# Side-chain changes at a nanobody's interface with a carboxymuconolactone decarboxylase family protein

The target was a carboxymuconolactone decarboxylase family protein from Actinomycetes.

Target sequence: MPFGGSLARRESELVILTVATERRCEYEREHHRLLGRRAGLTPAEIEGILADETVASLSPREQVLRESARVLVRTKDLDDVQWAALRRMTTEREAIELLLLVGHYDVLATTLTTLRLEPDKHR

Starting nanobody, numbered sequentially along the chain: QVQLQESGGGLVQAGGSLRLSCAASGRDLGILFAGWYRQAPGKERELVATITGSGHTNYADSVRGRFTIARDNAKNTVYLQMNSLNPEDTAVYYCNAILFNPDDDDLPNYWGQGTQVTVSS

Modelled complex:
Amino acid sequence: MPFGGSLARRESELVILTVATERRCEYEREHHRLLGRRAGLTPAEIEGILADETVASLSPREQVLRESARVLVRTKDLDDVQWAALRRMTTEREAIELLLLVGHYDVLATTLTTLRLEPDKHR
Amino acid sequence: QVQLQESGGGLVQAGGSLRLSCAASGRDLGILFAGWYRQAPGKERELVATITGSGHTNYADSVRGRFTIARDNAKNTVYLQMNSLNPEDTAVYYCNAILFNPDDDDLPNYWGQGTQVTVSS
């Protein structure tokens, strides 16, 4: 995978959908519905993530990734317990990848919202 | 050795209230994700309520507005306040949690043994 992380594509899309939900960024939400499906998230999982609901089918690792993304968007940090939980479930490389992925999509959401870019509703 | 201990179940009349508790044993544990599930005889176990480490909650439609999940990090305890109980709430209630345990290399998913809630008409 030329895109460099040890996070699986399913896990990356889970994180991206979480950021899109926290930011209420319609462009990212719509674009990543399709990419999430292609990455192995079921429609029920995707819609549960976008509705900010419990998604019981996620593994403990995936629950921690989702929660970490939510906290990072809301507070811009993880406290010691949250960081330790993430590191228990990830390698150092994976944890850094998560931080960069959340940061990237948070910035992208700001950019899209500020530029008033909307998804194509006829697609 | 980490264990989850439920308490607070019992017999209550319809319209009544109960408060379930789920306490995690062990040193310096943190609750990262917790939930209550229930299972009535002959039925599948169903989700009732969840709470995350950051305090984000979710509820099954059948209990929304009547049940409240909460946690007390200082006591490593999760609560389920159940109000306006009806006979359909009769079930064994199970606590589930993902706990941070400094002595474990894993992030295990723990289950309690269950506590019976019986709502009479």
């Amino acid at each position: 995978m030329p895109f460099g992380g040890s996070l699986a594509r399913r896990e990356s899309e889970l994180v991206i959908l979480t950021v899109a939900t926290e930011r209420r960024c319609e462009y990212e939400r719509e674009h990543h519905r399709l990419l999430g499906r292609r990455a192995g998230l079921t429609p029920a999982e995707i819609e549960g993530i976008l509705a900010d609901e419990t998604v019981a089918s996620l593994s403990p690792r995936e629950q921690v990734l989702r929660e970490s993304a939510r906290v990072l968007v809301r507070t811009k940090d993880l406290d010691d317990v949250q960081w330790a939980a993430l590191r228990r479930m990830t390698t150092e490389r994976e944890a850094i990848e998560l931080l960069l992925l959340v940061g990237h999509y948070d910035v992208l959401a700001t950019t899209l919202t500020t530029l008033r870019l909307e998804p194509d509703k006829h697609r | 050795q980490v264990q989850l201990q439920e308490s607070g179940g019992g017999l209550v009349q319809a319209g009544g209230s109960l408060r379930l508790s789920c306490a995690a044993s062990g040193r310096d544990l943190g609750i990262l994700f917790a939930g209550w599930y229930r299972q009535a005889p002959g039925k599948e176990r169903e989700l009732v309520a969840t709470i995350t480490g950051s305090g984000h909650t979710n509820y099954a439609d059948s209990v929304r507005g009547r049940f409240t999940i909460a946690r007390d990090n200082a006591k490593n305890t999760v609560y389920l306040q159940m109000n306006s109980l009806n006979p359909e709430d009769t079930a064994v209630y199970y606590c589930n949690a993902i706990l941070f345990n400094p002595d474990d290399d894993d992030l295990p998913n723990y289950w309690g043994q269950g506590t019976q809630v019986t709502v009479s008409s």

None of these binders was made or assayed, and all structures and binding effects are computed predictions.

## CDR3 and CDR2 along the target helices

The first variant carried p.Leu107Ile in CDR3; the contacts of Leu107 were unknown, because the starting nanobody could not be placed reliably. Predicted engagement with the target intensified, and the variant became the reference. Ile107 lay against target Arg88 and Met89, whose long side chains may suit a hydrophobic residue branched close to the backbone.

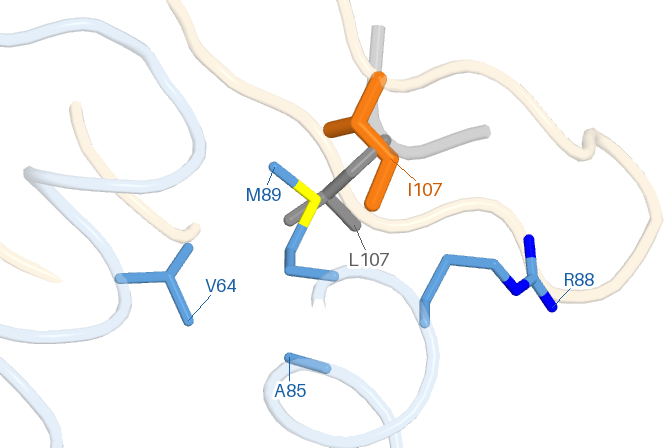
Binder change p.Leu107Ile, with the old side chain gray, the new one orange, and target Val64, Ala85, Arg88 and Met89 blue. Throughout, dashed lines are the polar contacts of just the one model drawn; the discussion ignores those that don't recur across predictions.

In p.Ser54His/p.Phe100Leu, the CDR2 serine had hydrogen-bonded to target Glu67, and the CDR3 phenylalanine had covered target Ala84, Ala85 and Arg88. The predicted direction of binding was downward, and the reference stayed. No dependable pose emerged. Histidine may have disrupted the bonds to Glu67, but this variant did not separate the two changes.

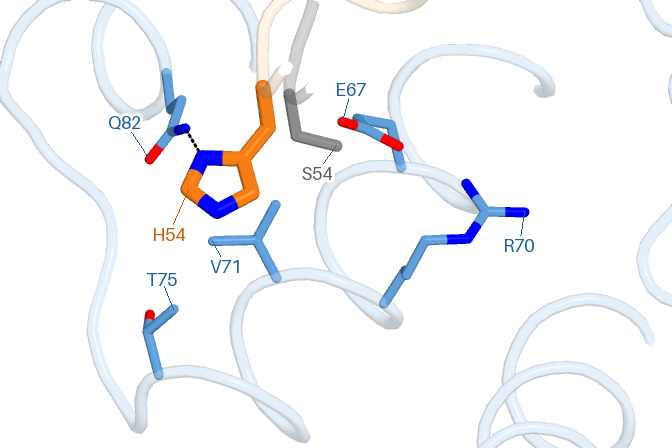
Binder change p.Ser54His beside target Glu67, Arg70 and Val71.

The pair p.Gly53Tyr/p.Ile98Leu replaced a CDR2 glycine that grazed target Glu67 and a CDR3 isoleucine resting on target Pro60 and Gln63. Under these changes, the modelled interface became stronger, and both were carried forward. Tyr53 hydrogen-bonded to target Asp79 and packed against it, Val81 and Gln82, while Leu98 kept only Pro60. The ring plausibly covered surface that glycine could not reach, although neither change was tried alone.

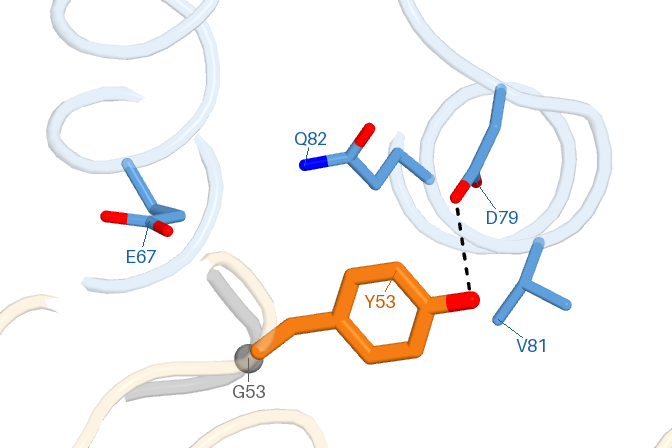
Binder change p.Gly53Tyr with target Glu67, Asp79, Val81 and Gln82.

Variant p.Tyr53Phe/p.Pro102Leu/p.Pro108Asp altered that tyrosine and two CDR3 prolines, of which Pro102 brushed target Arg88 and Pro108 had no lasting contact. In the calculations, it appeared to compromise binding severely and was dropped. Its position on the target was uncertain. Removing the hydroxyl, loosening the loop or both could have been responsible.

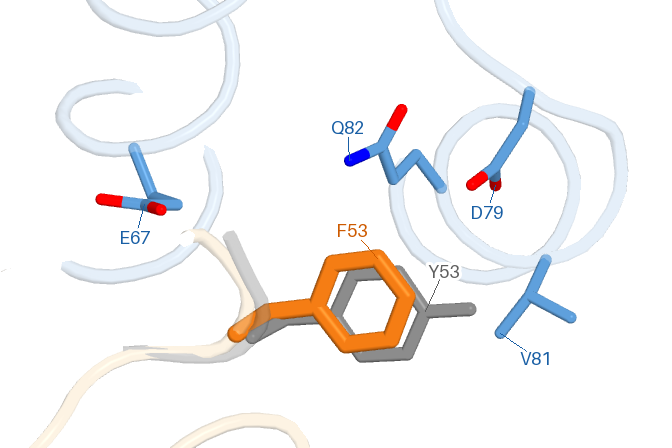
Binder change p.Tyr53Phe near target Asp79, Val81 and Gln82.

## CDR1 and CDR2 around target Gln63 and Glu67

Before p.Phe33Asn/p.Tyr53Ser/p.Asn101Gln, Phe33 in CDR1 lightly touched target Gln63, Tyr53 lay on target Asp79, Val81 and Gln82, and Asn101 in CDR3 had a backbone hydrogen bond with target Arg88. For this variant, predicted binding deteriorated greatly, and the reference stood. No reliable complex was obtained. Exchanging two aromatic rings for small polar groups may have removed useful packing.

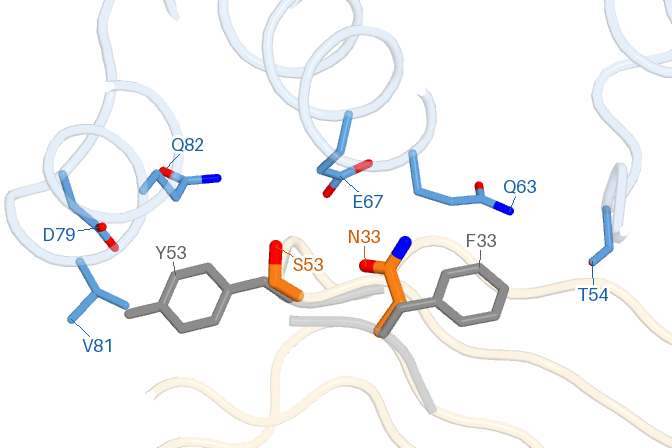
Binder changes p.Tyr53Ser/p.Phe33Asn laid onto the earlier pose, with target Gln63, Asp79, Val81 and Gln82.

The CDR2 pair p.Ser54Arg/p.His56Arg replaced the serine bonded to target Glu67 and a histidine that hydrogen-bonded to target Asp52 and Arg74 while leaning on Arg70. The variant showed a large loss in computed affinity and was not kept. It could not be placed with confidence. Despite the nearby acidic groups, two long, positive side chains may have been crowded, or repelled by target Arg70 and Arg74.

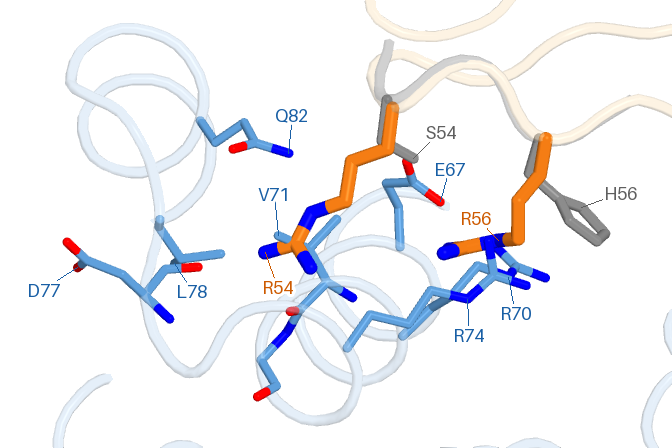
Binder changes p.Ser54Arg/p.His56Arg laid onto the earlier pose, with target Glu67, Arg70 and Arg74.

The single change p.Phe33Ile replaced the ring that skimmed target Gln63. Predicted engagement remained about steady, so the reference was retained. Ile33 sat more firmly against Gln63, but binder Ser54 lost its backbone hydrogen bond with target Glu67, and the two effects may have offset each other.

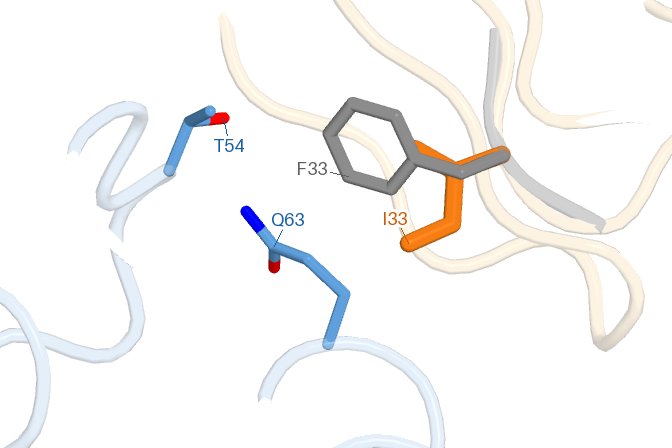
Binder change p.Phe33Ile beside target Thr54 and Gln63.

In p.Thr52Arg, the original CDR2 threonine had both hydrogen-bonded to and nestled against target Glu67. Predicted binding moved sharply downward, and the change was discarded. There was no trustworthy pose to inspect. Although arginine can pair with glutamate, this close contact probably suited a short hydroxyl-bearing residue and left little room for a long one.

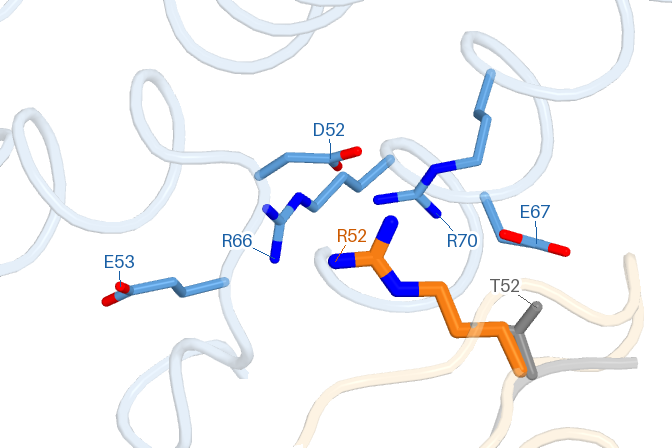
Binder change p.Thr52Arg laid onto the earlier pose, with target Arg66, Glu67 and Arg70.

## CDR3 at target Arg88, with CDR1 and CDR2

Variant p.Asp28Asn/p.Phe33Asn/p.Asp104Glu/p.Asn109Asp spanned CDR1 and CDR3. Phe33 had grazed target Gln63, Asp104 had a backbone hydrogen bond with target Arg88, and the other two had no persistent contacts. The modelled interface became much weaker, and the reference stayed. Without a reliable pose, the cause was unclear. Asn33 had now appeared in two unfavorable variants, but never alone.

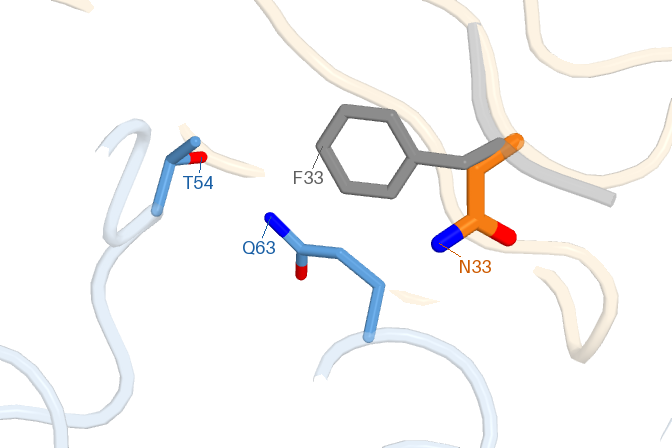
Binder change p.Phe33Asn laid onto the earlier pose, with target Thr54 and Gln63.

Next, p.Phe100Leu alone replaced the ring lying across target Ala84, Ala85 and Arg88. It appeared to boost predicted binding and entered the reference. Leu100 packed chiefly against Arg88, so added contact did not explain the gain; a smaller side chain may simply have fitted the helix more easily. The result also pointed to His54 as the likelier liability in the earlier pairing.

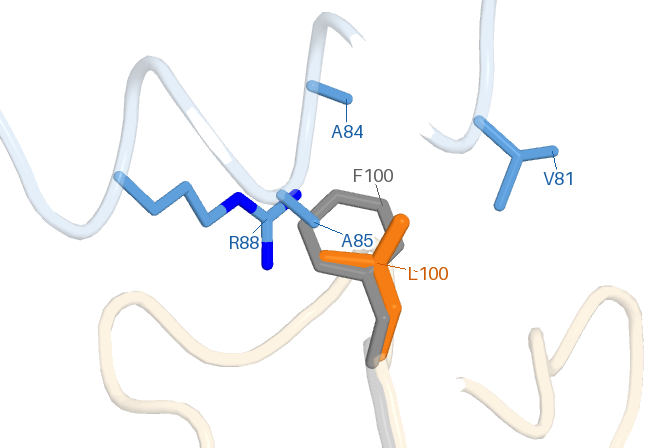
Binder change p.Phe100Leu with target Ala84, Ala85 and Arg88.

In p.Pro102Glu/p.Ile107Phe, the proline had brushed target Arg88 and the isoleucine had rested on target Ala85, Arg88 and Met89. Predicted binding persisted essentially unchanged, and neither change was adopted. Glu102 only skimmed Arg88 despite its opposite charge, while Phe107 kept Arg88 and Met89. Elsewhere, binder Phe33 gained packing with target Gln63 and Val64, binder Tyr53 traded target Asp79 for Glu67, and binder Leu32 left target Ala85. These shifts may have balanced out.

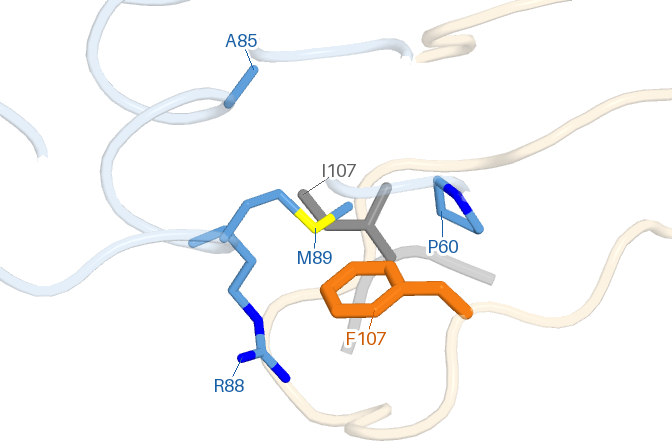
Binder change p.Ile107Phe with target Pro60, Ala85, Arg88 and Met89.

Variant p.Phe33Ile/p.Asp106Val/p.Asn109Gln changed a ring in light contact with target Thr54 and Gln63, plus two CDR3 residues without stable contacts. It showed a gain in computed affinity and became the reference. Ile33 packed against Gln63, Val106 just reached target Arg88, and Gln109 stayed free. Binder Ser54 lost its backbone bond to target Glu67, and binder Leu100 its packing against Arg88. Because Ile33 alone had been neutral earlier, the CDR3 changes or the combination probably mattered.

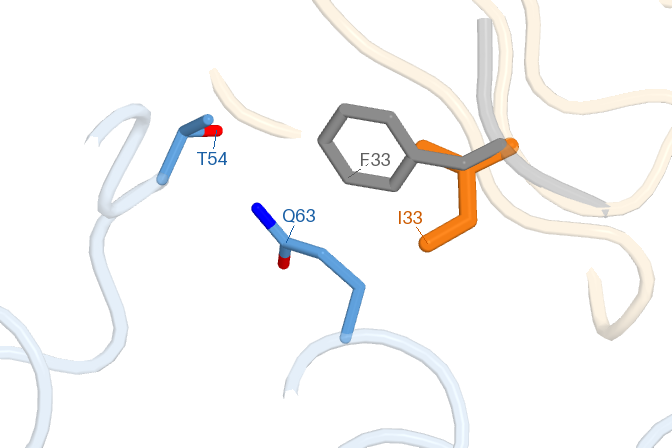
Binder change p.Phe33Ile with target Thr54 and Gln63.

The change p.Pro102Phe replaced the proline at the edge of target Arg88. Predicted engagement faded markedly, and the reference was retained. Phe102 formed a backbone hydrogen bond with Arg88, while binder Leu100 regained Arg88 and lost target Ala84. These contacts did not explain so large a decline; losing proline's restraint on the loop was one possibility.

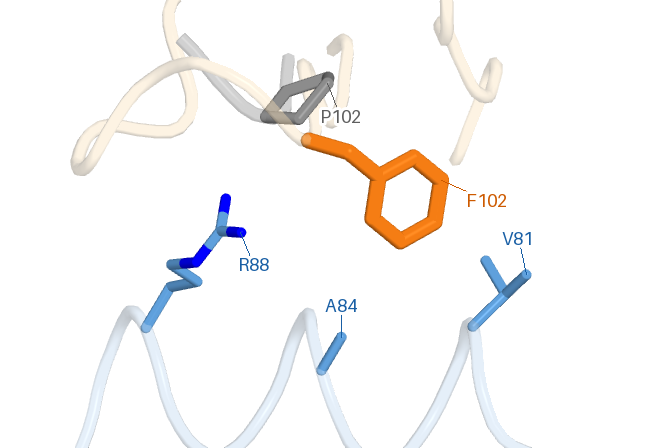
Binder change p.Pro102Phe beside target Val81, Ala84 and Arg88.

Before p.Ile33Tyr/p.Thr50Asp/p.Thr52Phe/p.Asp104Ser, Ile33 rested on target Gln63, the CDR2 threonines hydrogen-bonded to target Thr54 and Glu67 respectively, and Asp104 had its backbone bond with target Arg88. Predicted binding turned steeply downward, and the variant was set aside. It had no dependable pose. Bulk at binder position 52 may again have been harmful, though any of the other changes could have contributed.

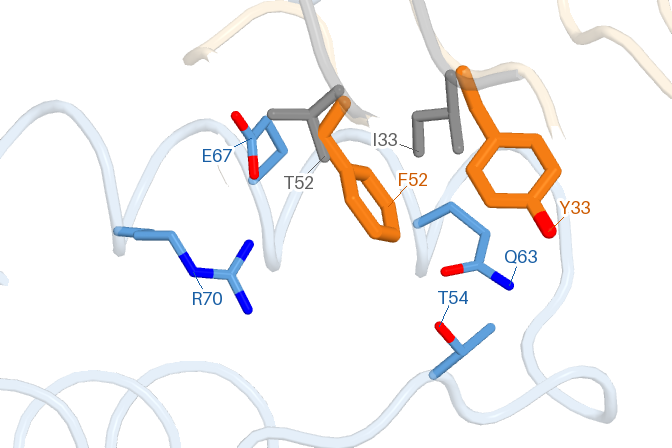
Binder changes p.Thr52Phe/p.Ile33Tyr laid onto the earlier pose, with target Thr54, Gln63 and Glu67.

## The loops around target Val81

In p.Asp28Asn/p.Gly30Ala/p.Pro102Phe/p.Gln109Asn, only the proline had touched the target consistently, and then lightly, at Arg88. Under these changes, the modelled interface became stronger, and all were carried forward. Phe102 packed against target Val81 and made a backbone hydrogen bond with Arg88. Ala30 in CDR1 also grazed Val81, while Asn28 and the restored Asn109 made no lasting contact.

Binder Leu100 gained packing with target Ala85 and Arg88, whereas binder Tyr53 lost target Asp79 and binder Asn101 lost its bond to Arg88. Since Phe102 alone had been strongly unfavorable, its effect evidently depended on the accompanying changes, which may have helped the ring settle on Val81.

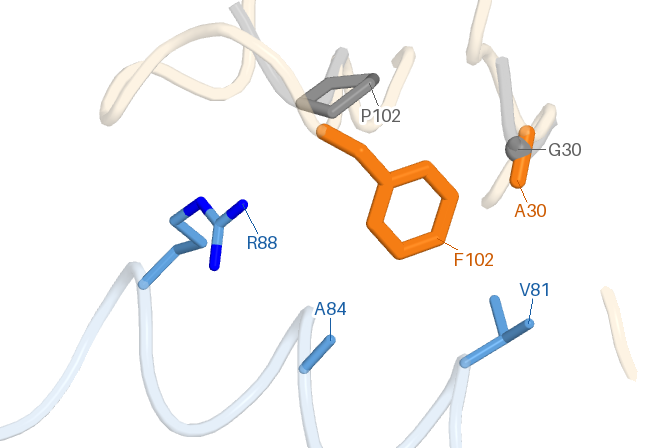
Binder changes p.Pro102Phe/p.Gly30Ala with target Val81, Ala84 and Arg88.

Variant p.Tyr53Ile/p.Leu98Ala/p.Phe102Ile replaced the tyrosine on target Val81 and Gln82, the leucine on target Pro60, and the phenylalanine at target Val81 and Arg88. In the calculations, it appeared to compromise binding heavily and was dropped. No reliable placement was found. All three side chains became smaller, so lost packing was a plausible cause.

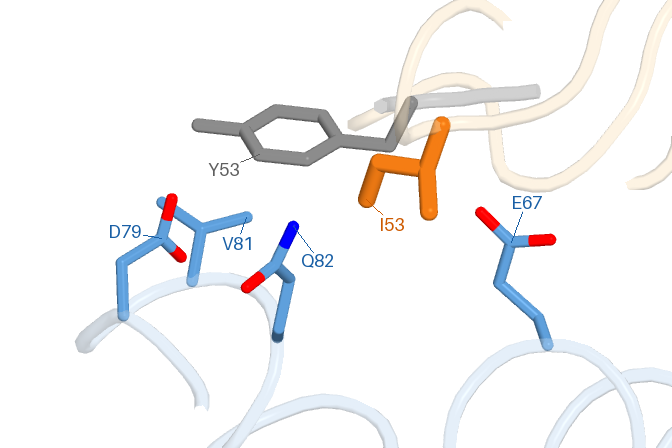
Binder change p.Tyr53Ile near target Asp79, Val81 and Gln82.

The change p.Tyr53Phe removed only the hydroxyl from the ring lying on target Val81 and Gln82. Predicted binding deteriorated greatly, and tyrosine was kept. Phe53 left Val81 and lay against target Glu67, Gln82 and Ala85. Binder Ser54 and His56 gained bonds to target Glu67 and Asp52, but binder Leu47, Leu100 and Ile107 lost packing with target Thr54, Ala84 and Ala85 respectively. The reference already lacked the bond to target Asp79, so the hydroxyl may instead have mattered by orienting the ring.

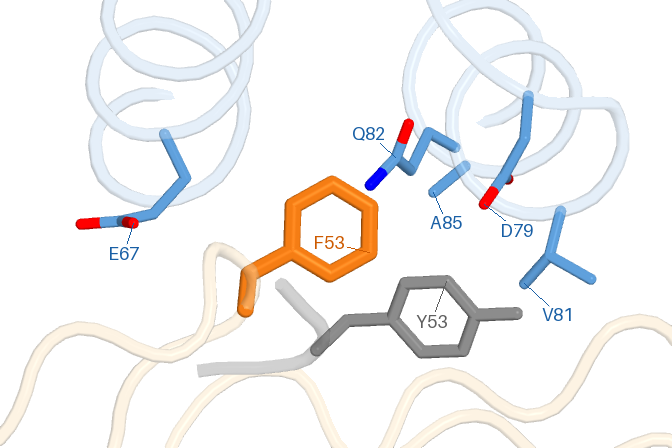
Binder change p.Tyr53Phe with target Glu67, Val81, Gln82 and Ala85.

## The whole interface

The best design carried p.Asp28Asn/p.Gly30Ala/p.Phe33Ile/p.Gly53Tyr/p.Ile98Leu/p.Phe100Leu/p.Pro102Phe/p.Asp106Val/p.Leu107Ile. It was predicted to bind far better than the starting nanobody, with a confidently modelled interface.

Final sequence: QVQLQESGGGLVQAGGSLRLSCAASGRNLAILIAGWYRQAPGKERELVATITYSGHTNYADSVRGRFTIARDNAKNTVYLQMNSLNPEDTAVYYCNALLLNFDDDVIPNYWGQGTQVTVSS

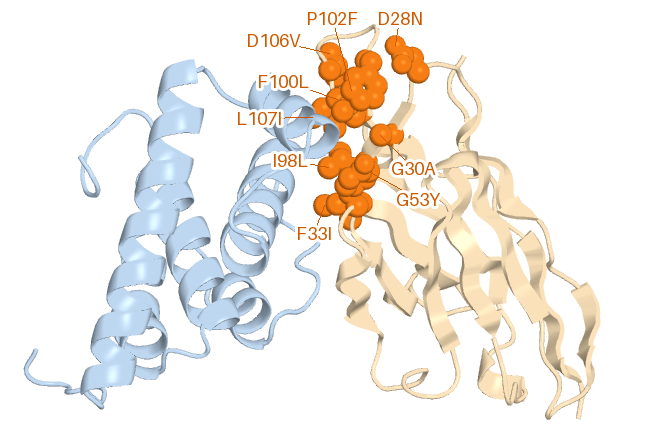
The final complex, with the target pale blue, the binder pale orange and side chains that differ from the start as orange spheres.

The predictions favored hydrophobic CDR3 side chains along the target helix from Val81 to Met89. Binder Ile107 and Leu100 were each supported by a single change, whereas Phe102 was favored only in combination. Binder Phe102 and Asp104 held target Arg88 through backbone hydrogen bonds, and aliphatic binder residues Leu32, Ile33, Leu47 and Leu98 covered target Ala85, Gln63, Thr54 and Pro60 respectively.

In CDR2, the predictions favored tyrosine at position 53, against target Val81 and Gln82, surrounded by compact hydrogen-bonding residues: Thr50 for target Thr54, Thr52 and Ser54 for target Glu67, and His56 and Asn58 for target Asp52. They argued most directly against arginine at binder position 52, phenylalanine at 53, and phenylalanine introduced alone at 102. Larger residues at 54, arginine at 56 and asparagine at 33 also looked best avoided, although that evidence came only from combined changes.